Student: What surface does this binder cover on its target, the 2-amino-4-hydroxy-6-hydroxymethyldihydropteridine diphosphokinase of Agrococcus? The binder is a 63-residue miniprotein.

Target sequence: MLREAEAVLSIGANLGDRAALVRRAIDLLDRAPGIRVTARSGLWESPAWKPDGADGAPDYVNAVAIVRTTLEPLALLHAVHAIEDALGRVRLERFGDRTMDVDVVAYDRVASDDPVLTLPHPRAHERQFVLQPWLELQPDAELPGHGGIAELAEYAHGDVWPYREARA

Starting binder: MSEEFKRKASILEKIMLSIIELGNLDNFEEALKFFSEVLGFPEKAYEYFKREFEKALEEKRKQ

Co-folded model of the target and the binder:
């Protein structure tokens, strides 16, 4: 029997049907051989990061998924990239920007400074849009090298709020 | 061969070689089919990849 690891994945989208895209990404992750979703957060919203100033970009919809996986960290990264590509490929056919992001936040307690895949994700401890959905699922979780996510969420940057479906 | 095809093929290769190296043989063909479809490869490309990765799988089994 192959070893299983637990990974924490952060999923976000800010163009198109954002909620549907995030849900679709988690569904694809759960169907991927070697990956099983064991928990998924509710949907959250966060402001888009804007390095060049405001341009009217829509807010992100974010979620966290907890998975069990038999894939090693780099294989998991590439599986995640395939799912990003599939959902971004649809948007490219419509000439829109690709804005589906899936990040590997943590993989068991592995610590690695590999620039291809730094573990834990080097910015997760600062990001409310990662920490709040994750806290919803695992309030006692810790980020290796950083401490408990509940404490980290007290000091993390950015606004995040629960996503609400638009009224018909 | 387009750069887009090469990029997608590189993603598929990295996934499948990791699965083969770990000896996760029970879901090899299922994984190849799933990720080939997700990456949008046509059936002819899937058949080519299947043949190539089966060679690598057989090499692993001899160890």
């Amino acid at each position: 029997m192959l070893r299983e690891a637990e990974a924490v994945l952060s999923i976000g989208a800010n163009l198109g049907d954002r909620a549907a895209l995030v849900r679709r990404a988690i569904d694809l992750l759960d169907r991927a051989p070697g990956i099983r979703v064991t928990a998924r957060s509710g949907l959250w919203e966060s402001p888009a990061w804007k390095p060049d100033g405001a341009d009217g970009a829509p807010d992100y919809v974010n979620a966290v998924a907890i998975v069990r996986t038999t894939l090693e960290p780099l294989a998991l990264l590439h599986a995640v990239h395939a799912i990003e590509d599939a959902l971004g490929r649809v948007r490219l056919e419509r000439f829109g920007d690709r804005t589906m992001d899936v990040d590997v936040v943590a993989y068991d307690r592995v610590a690695s400074d590999d620039p291809v895949l730094t573990l834990p994700h080097p910015r997760a401890h600062e990001r409310q849009f990662v920490l709040q959905p994750w806290l919803e699922l695992q309030p006692d979780a810790e980020l290796p090298g950083h401490g408990g996510i509940a404490e980290l969420a007290e000091y993390a940057h950015g606004d995040v709020w629960p996503y609400r479906e638009a009224r018909a | 061969m387009s750069e887009e095809f090469k990029r997608k093929a590189s993603i598929l290769e990295k996934i499948m070689l990791s699965i083969i190296e770990l000896g996760n043989l029970d879901n090899f063909e299922e994984a190849l089919k799933f990720f080939s479809e997700v990456l949008g490869f046509p059936e002819k490309a899937y058949e080519y990849f299947k043949r190539e990765f089966e060679k690598a799988l057989e090499e692993k089994r001899k160890q």

Tutor: It covers an alanine-rich target helix, from L74 to R89, and a neighboring patch around L28, R31, A32 and P33, using two helices and their connecting loop. All structures and outcomes here are computed predictions, untested by experiment. Each variant is compared with the incumbent, the best binder so far.

Student: Is binding diminished in the D26E variant?

Tutor: No, it is predicted to be undiminished. D26, in the binder's loop, has no steady contact, and the longer glutamate only grazes target L2. The starting design stays.

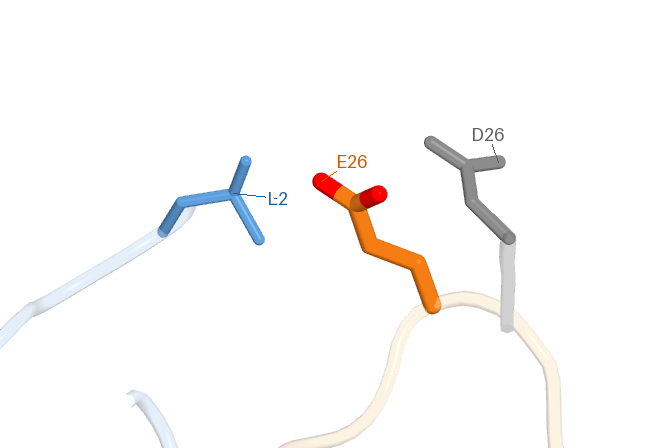
D26E near target L2, with the old side chain gray, the new one orange and target residues blue. These views use one predicted model apiece and draw its polar contacts as dashes; the text counts only contacts that most of the models share.

Student: Predict the consequence of L39I for target engagement.

Tutor: Probably weaker engagement. L39, in the binder's second helix, rests against target A82 and D85, while isoleucine keeps only A82. Branching nearer the backbone may spoil the fit.

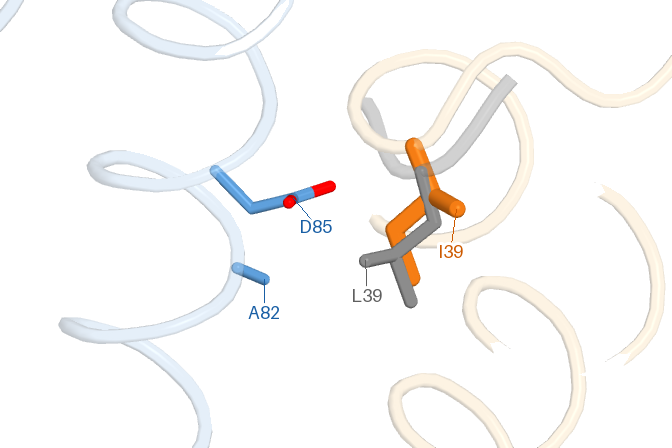
L39I with target A82 and D85.

Student: Claim: the L39K variant and the incumbent bind about equally. True or false?

Tutor: False; the variant is predicted to bind far worse. It has no reliable placement on the target. Lysine could in principle pair with target D85, but leucine's nonpolar packing seems to matter more.

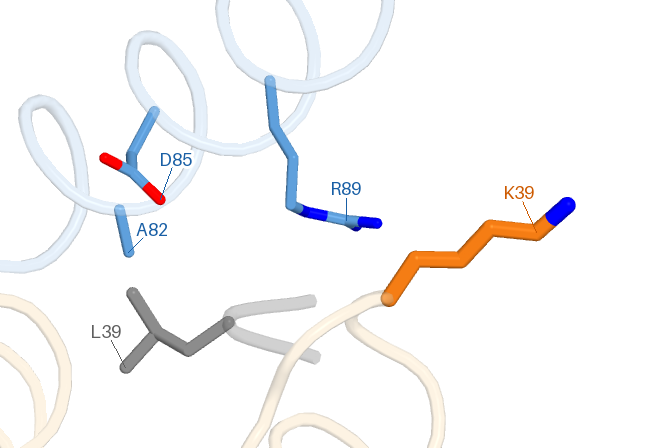
L39K laid onto the earlier pose, with target A82, D85 and R89.

Student: Do I11M, A31M and F35L together weaken binding?

Tutor: Yes, in the prediction they do. In the binder's first helix, M11 keeps target A82 but trades H78 for D85. In the second, M31 adds target L71 to its P33 contact, while L35 gives up phenylalanine's packing on target A32 and A79 and only brushes A82. Losing that ring may hurt, but no mutation can be blamed individually.

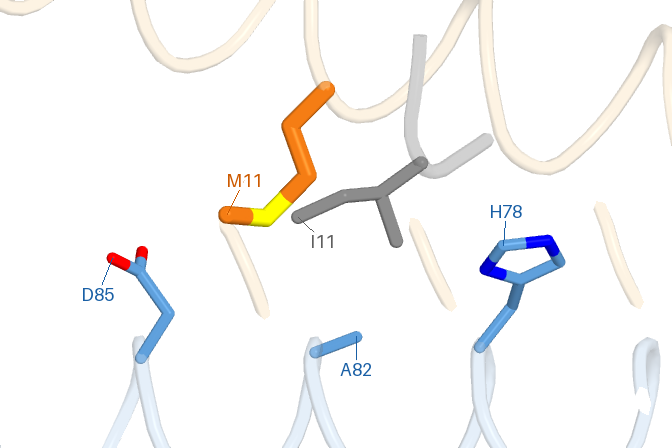
I11M with target H78, A82 and D85.

Student: Does the L39Y variant bind less or more avidly than the incumbent?

Tutor: Far less avidly, by prediction. Tyrosine touches target A82 and D85 just as leucine does, and binder V38 loses A82, which hardly explains so large a drop. Position 39 may need leucine's particular shape.

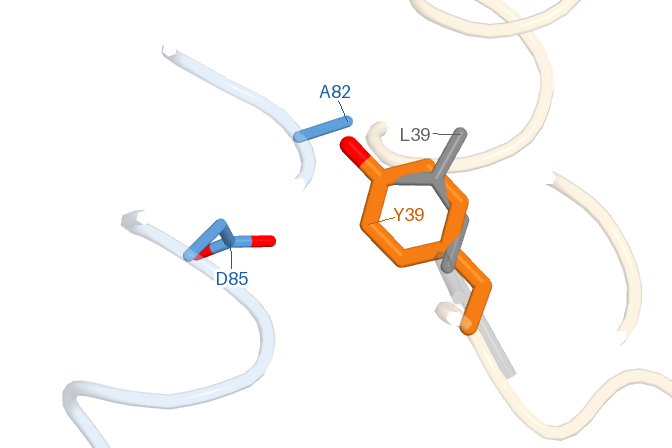
L39Y with target A82 and D85.

Student: Is binding diminished in the F34L variant?

Tutor: Yes, the predicted binding is greatly diminished. F34, in the binder's second helix, spans target L28, R31, A32 and P33. With leucine, no convincing complex emerges, suggesting that hydrophobicity alone cannot replace the broad, flat ring.

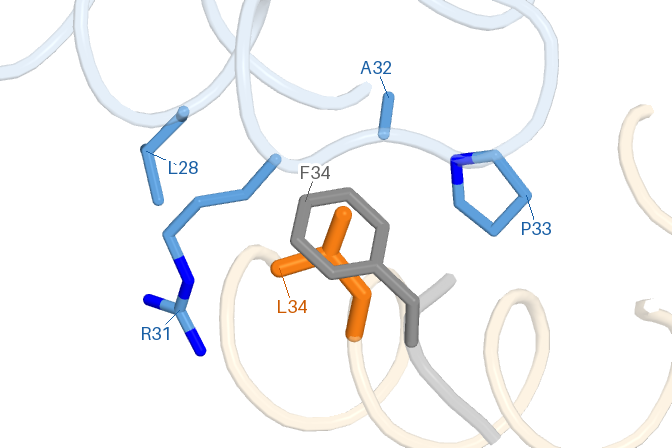
F34L with target L28, R31, A32 and P33.

Student: What do you predict for engagement with F34N?

Tutor: Probably much weaker engagement. Again the binder's position is uncertain. Asparagine is small and polar, so it presumably covers that largely nonpolar patch poorly.

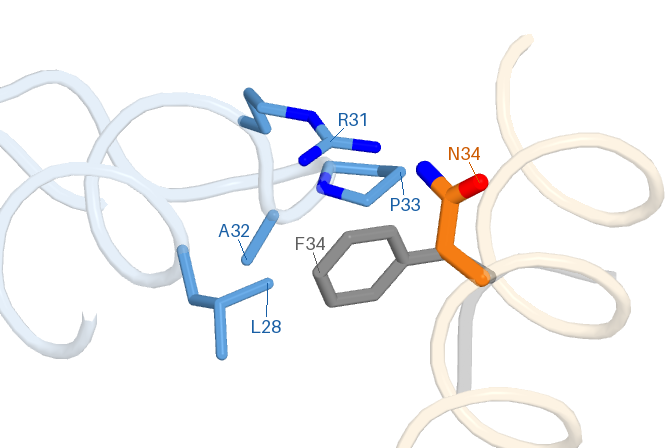
F34N laid onto the earlier pose, with target L28, R31, A32 and P33.

Student: Claim: the L22E variant and the incumbent bind about equally. True or false?

Tutor: False; the variant is predicted to bind better. L22, at the end of the binder's first helix, lies against target E72. Glutamate keeps that contact and adds hydrogen bonds to the backbone of target E72 and A75. A polar tip may suit this spot, where the target helix begins. This variant becomes the incumbent.

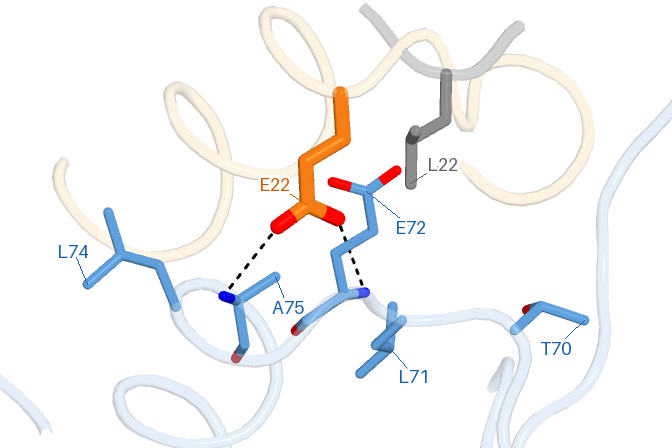
L22E with target T70, L71, E72, L74 and A75.

Student: Does I15L weaken binding?

Tutor: No, it is expected to strengthen it. I15, in the binder's first helix, sits against target H78 and A79, and leucine reaches A75 as well. Alanines leave a shallow nonpolar surface that leucine's forked tip may cover better. I15L is carried forward alongside L22E.

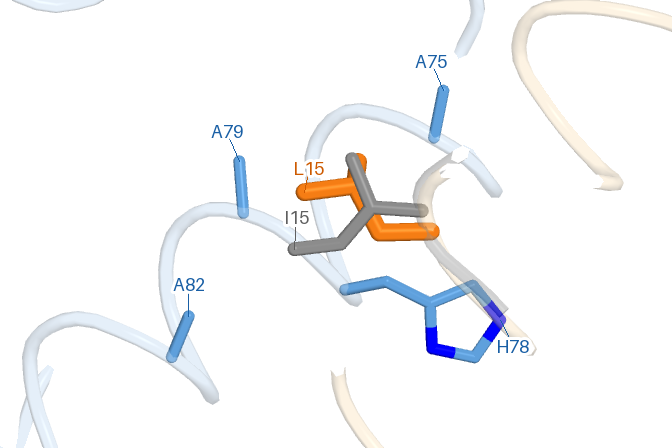
I15L with target A75, H78, A79 and A82.

Student: Does a variant with N27P, F34H and V38Y bind less or more avidly than the incumbent?

Tutor: Far less avidly, the prediction says. In the incumbent, loop residue N27 skims target G34 and T70, V38 skims target L28, A82 and A86, and F34 fills its patch. The variant has no trustworthy pose. Earlier results make replacing F34 a suspect, but this variant cannot separate the mutations.

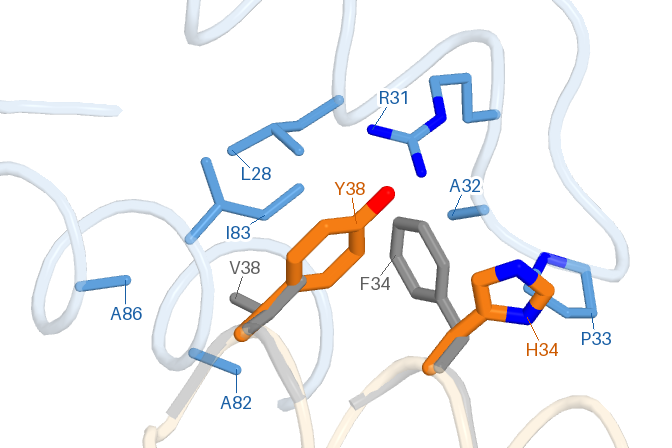
F34H and V38Y laid onto the earlier pose, with target L28, R31, A32, P33, A82, I83 and A86.

Student: Is binding diminished in the E22K variant?

Tutor: No, it is computed to be about the same. Lysine still leans on target E72, losing both the backbone hydrogen bond and the proximity of like charges. Those changes may cancel, or a long side chain with a polar tip may be enough. The incumbent keeps E22.

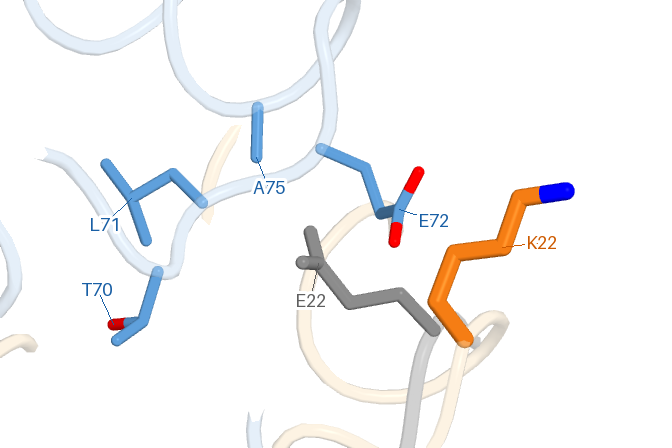
E22K with target T70, L71, E72 and A75.

Student: Predict the consequence of S18T for engagement.

Tutor: Probably no change. S18, in the binder's first helix, touches target A75. Threonine, with its extra methyl group, also meets L74 and H78, yet the added contact brings no clear benefit. The incumbent stands.

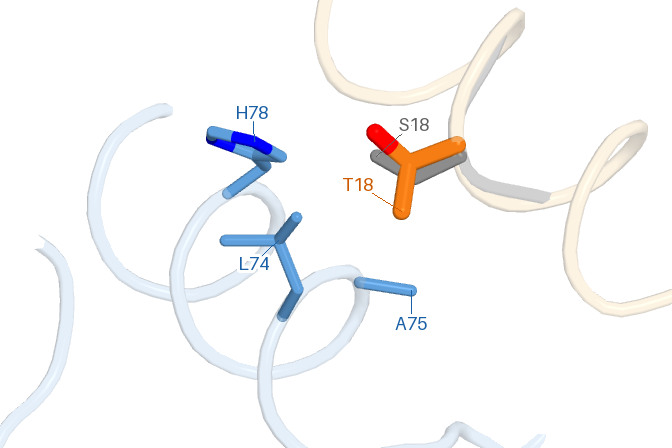
S18T with target L74, A75 and H78.

Student: Claim: a variant combining S18T, I19L and D26E binds about as well as the incumbent. True or false?

Tutor: False; the variant is predicted to bind better. T18 again extends from target A75 to L74 and H78. Next to it, I19's packing on target L71 gives way to L19's light contact with L71 and A75, and the previously free position 26 settles against target L2. S18T and D26E each look neutral alone, and I19L is never tested alone, so the gain belongs to the set. All three enter the incumbent.

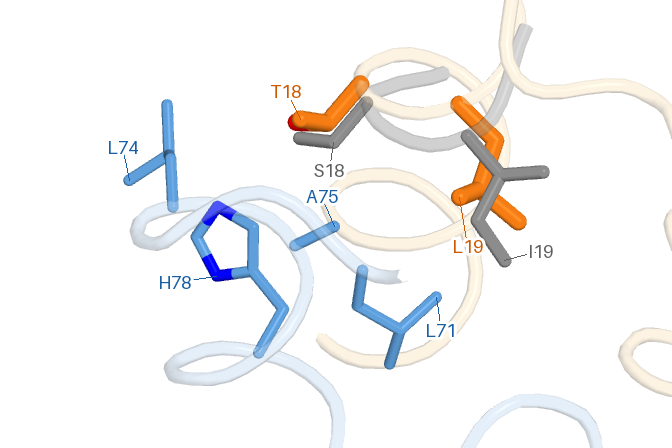
S18T and I19L with target L71, L74, A75 and H78.

Student: Does V38N weaken binding?

Tutor: Yes, the modelled binding is weaker. V38, in the binder's second helix, lightly touches target L28, A82 and A86, and asparagine loses A82. Even this glancing position may prefer a nonpolar side chain among such nonpolar neighbors.

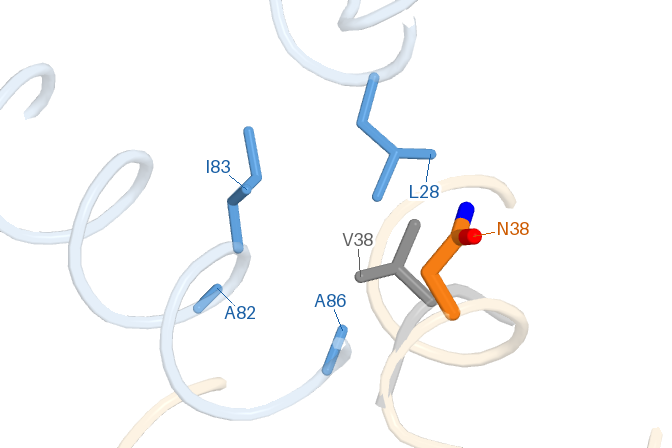
V38N with target L28, A82, I83 and A86.

Student: Can you tell me whether the N24F variant binds less or more avidly than the incumbent?

Tutor: About equally avidly, as predicted. N24, in the binder's loop, hydrogen-bonds to the backbone of target T70. Phenylalanine instead lies against target L2, P33, G34 and L71. The new packing may just offset the lost bond, and N24 stays.

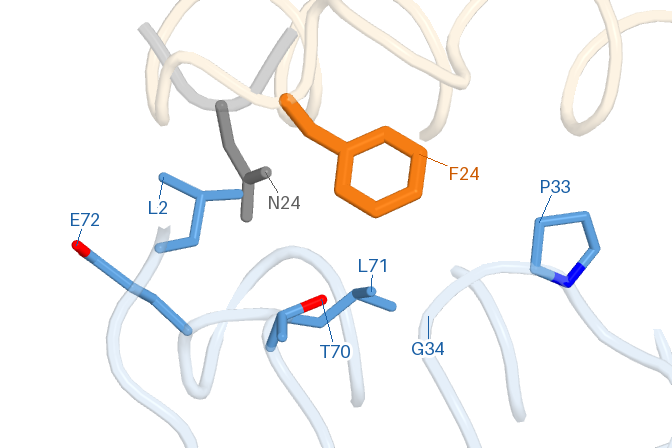
N24F with target L2, P33, G34, T70, L71 and E72.

Student: Is binding diminished in the F34H variant?

Tutor: Yes, predicted binding falls sharply. Histidine keeps phenylalanine's contacts with target R31, A32 and P33 but misses L28. Along with the leucine and asparagine results, this suggests the patch needs a ring that is both large and nonpolar.

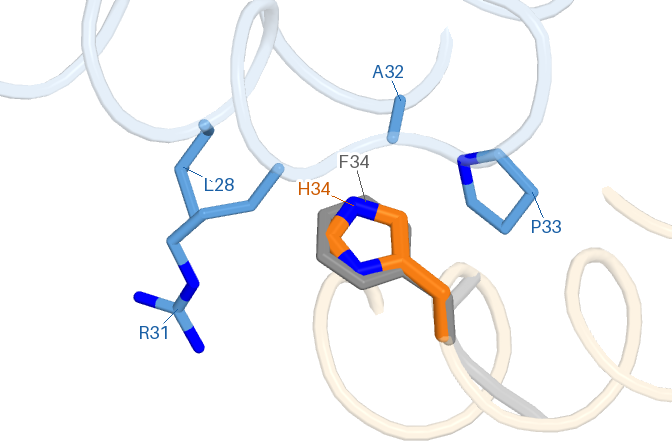
F34H with target L28, R31, A32 and P33.

Student: What do you predict for engagement with G23D?

Tutor: Probably no change. Neither glycine nor aspartate makes steady contact with the target from this position in the binder's loop, so the mutation is not kept.

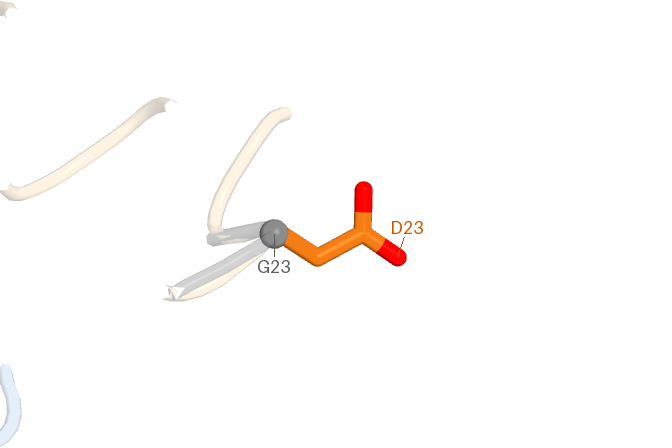
G23D, with no target residue close enough to be drawn.

Student: Which design is best overall?

Tutor: The incumbent, with I15L, S18T, I19L, L22E and D26E. It is predicted to bind far better than the start, and its interface is modelled with confidence.

Final binder: MSEEFKRKASILEKLMLTLIEEGNLENFEEALKFFSEVLGFPEKAYEYFKREFEKALEEKRKQ

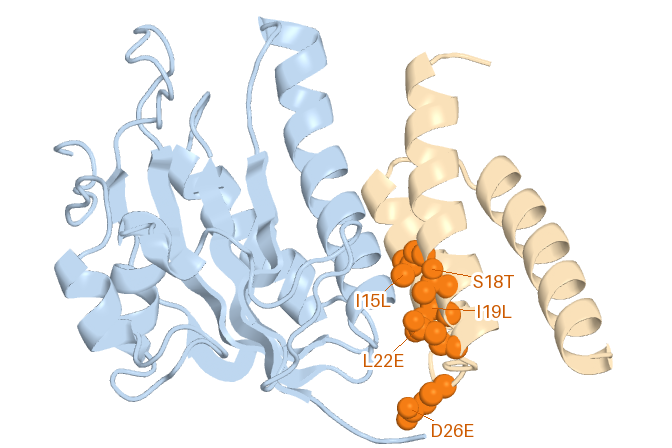
The final complex, with the target pale blue, the binder pale orange and side chains that differ from the start as orange spheres.

Student: So what does this target want from a binder?

Tutor: The predictions favor closely fitted nonpolar side chains at the center. Binder position 34 needs phenylalanine over target L28, R31, A32 and P33, and position 39 needs leucine against target A82 and D85; every replacement tried at either fares worse. Leucine at 15 suits target A75 and H78, and valine at 38 beats asparagine. Binder I11 and F35 also cover the target's alanines, though neither is tested alone.

Around that center, the predictions favor a long polar side chain at binder position 22, apparently of either charge, and T18, L19 and E26 as a group. Binder E4 forms a salt bridge with target R89, as do binder R7 and K8 with target D85, but their value is untested. Binder loop positions 23 and 24 tolerate the changes tried.

Avoid smaller or polar residues at 34, and charge, aromatic bulk or branching near the backbone at 39. Avoid judging by added contacts alone, too, since both S18T and N24F touch more of the target without improving predicted binding.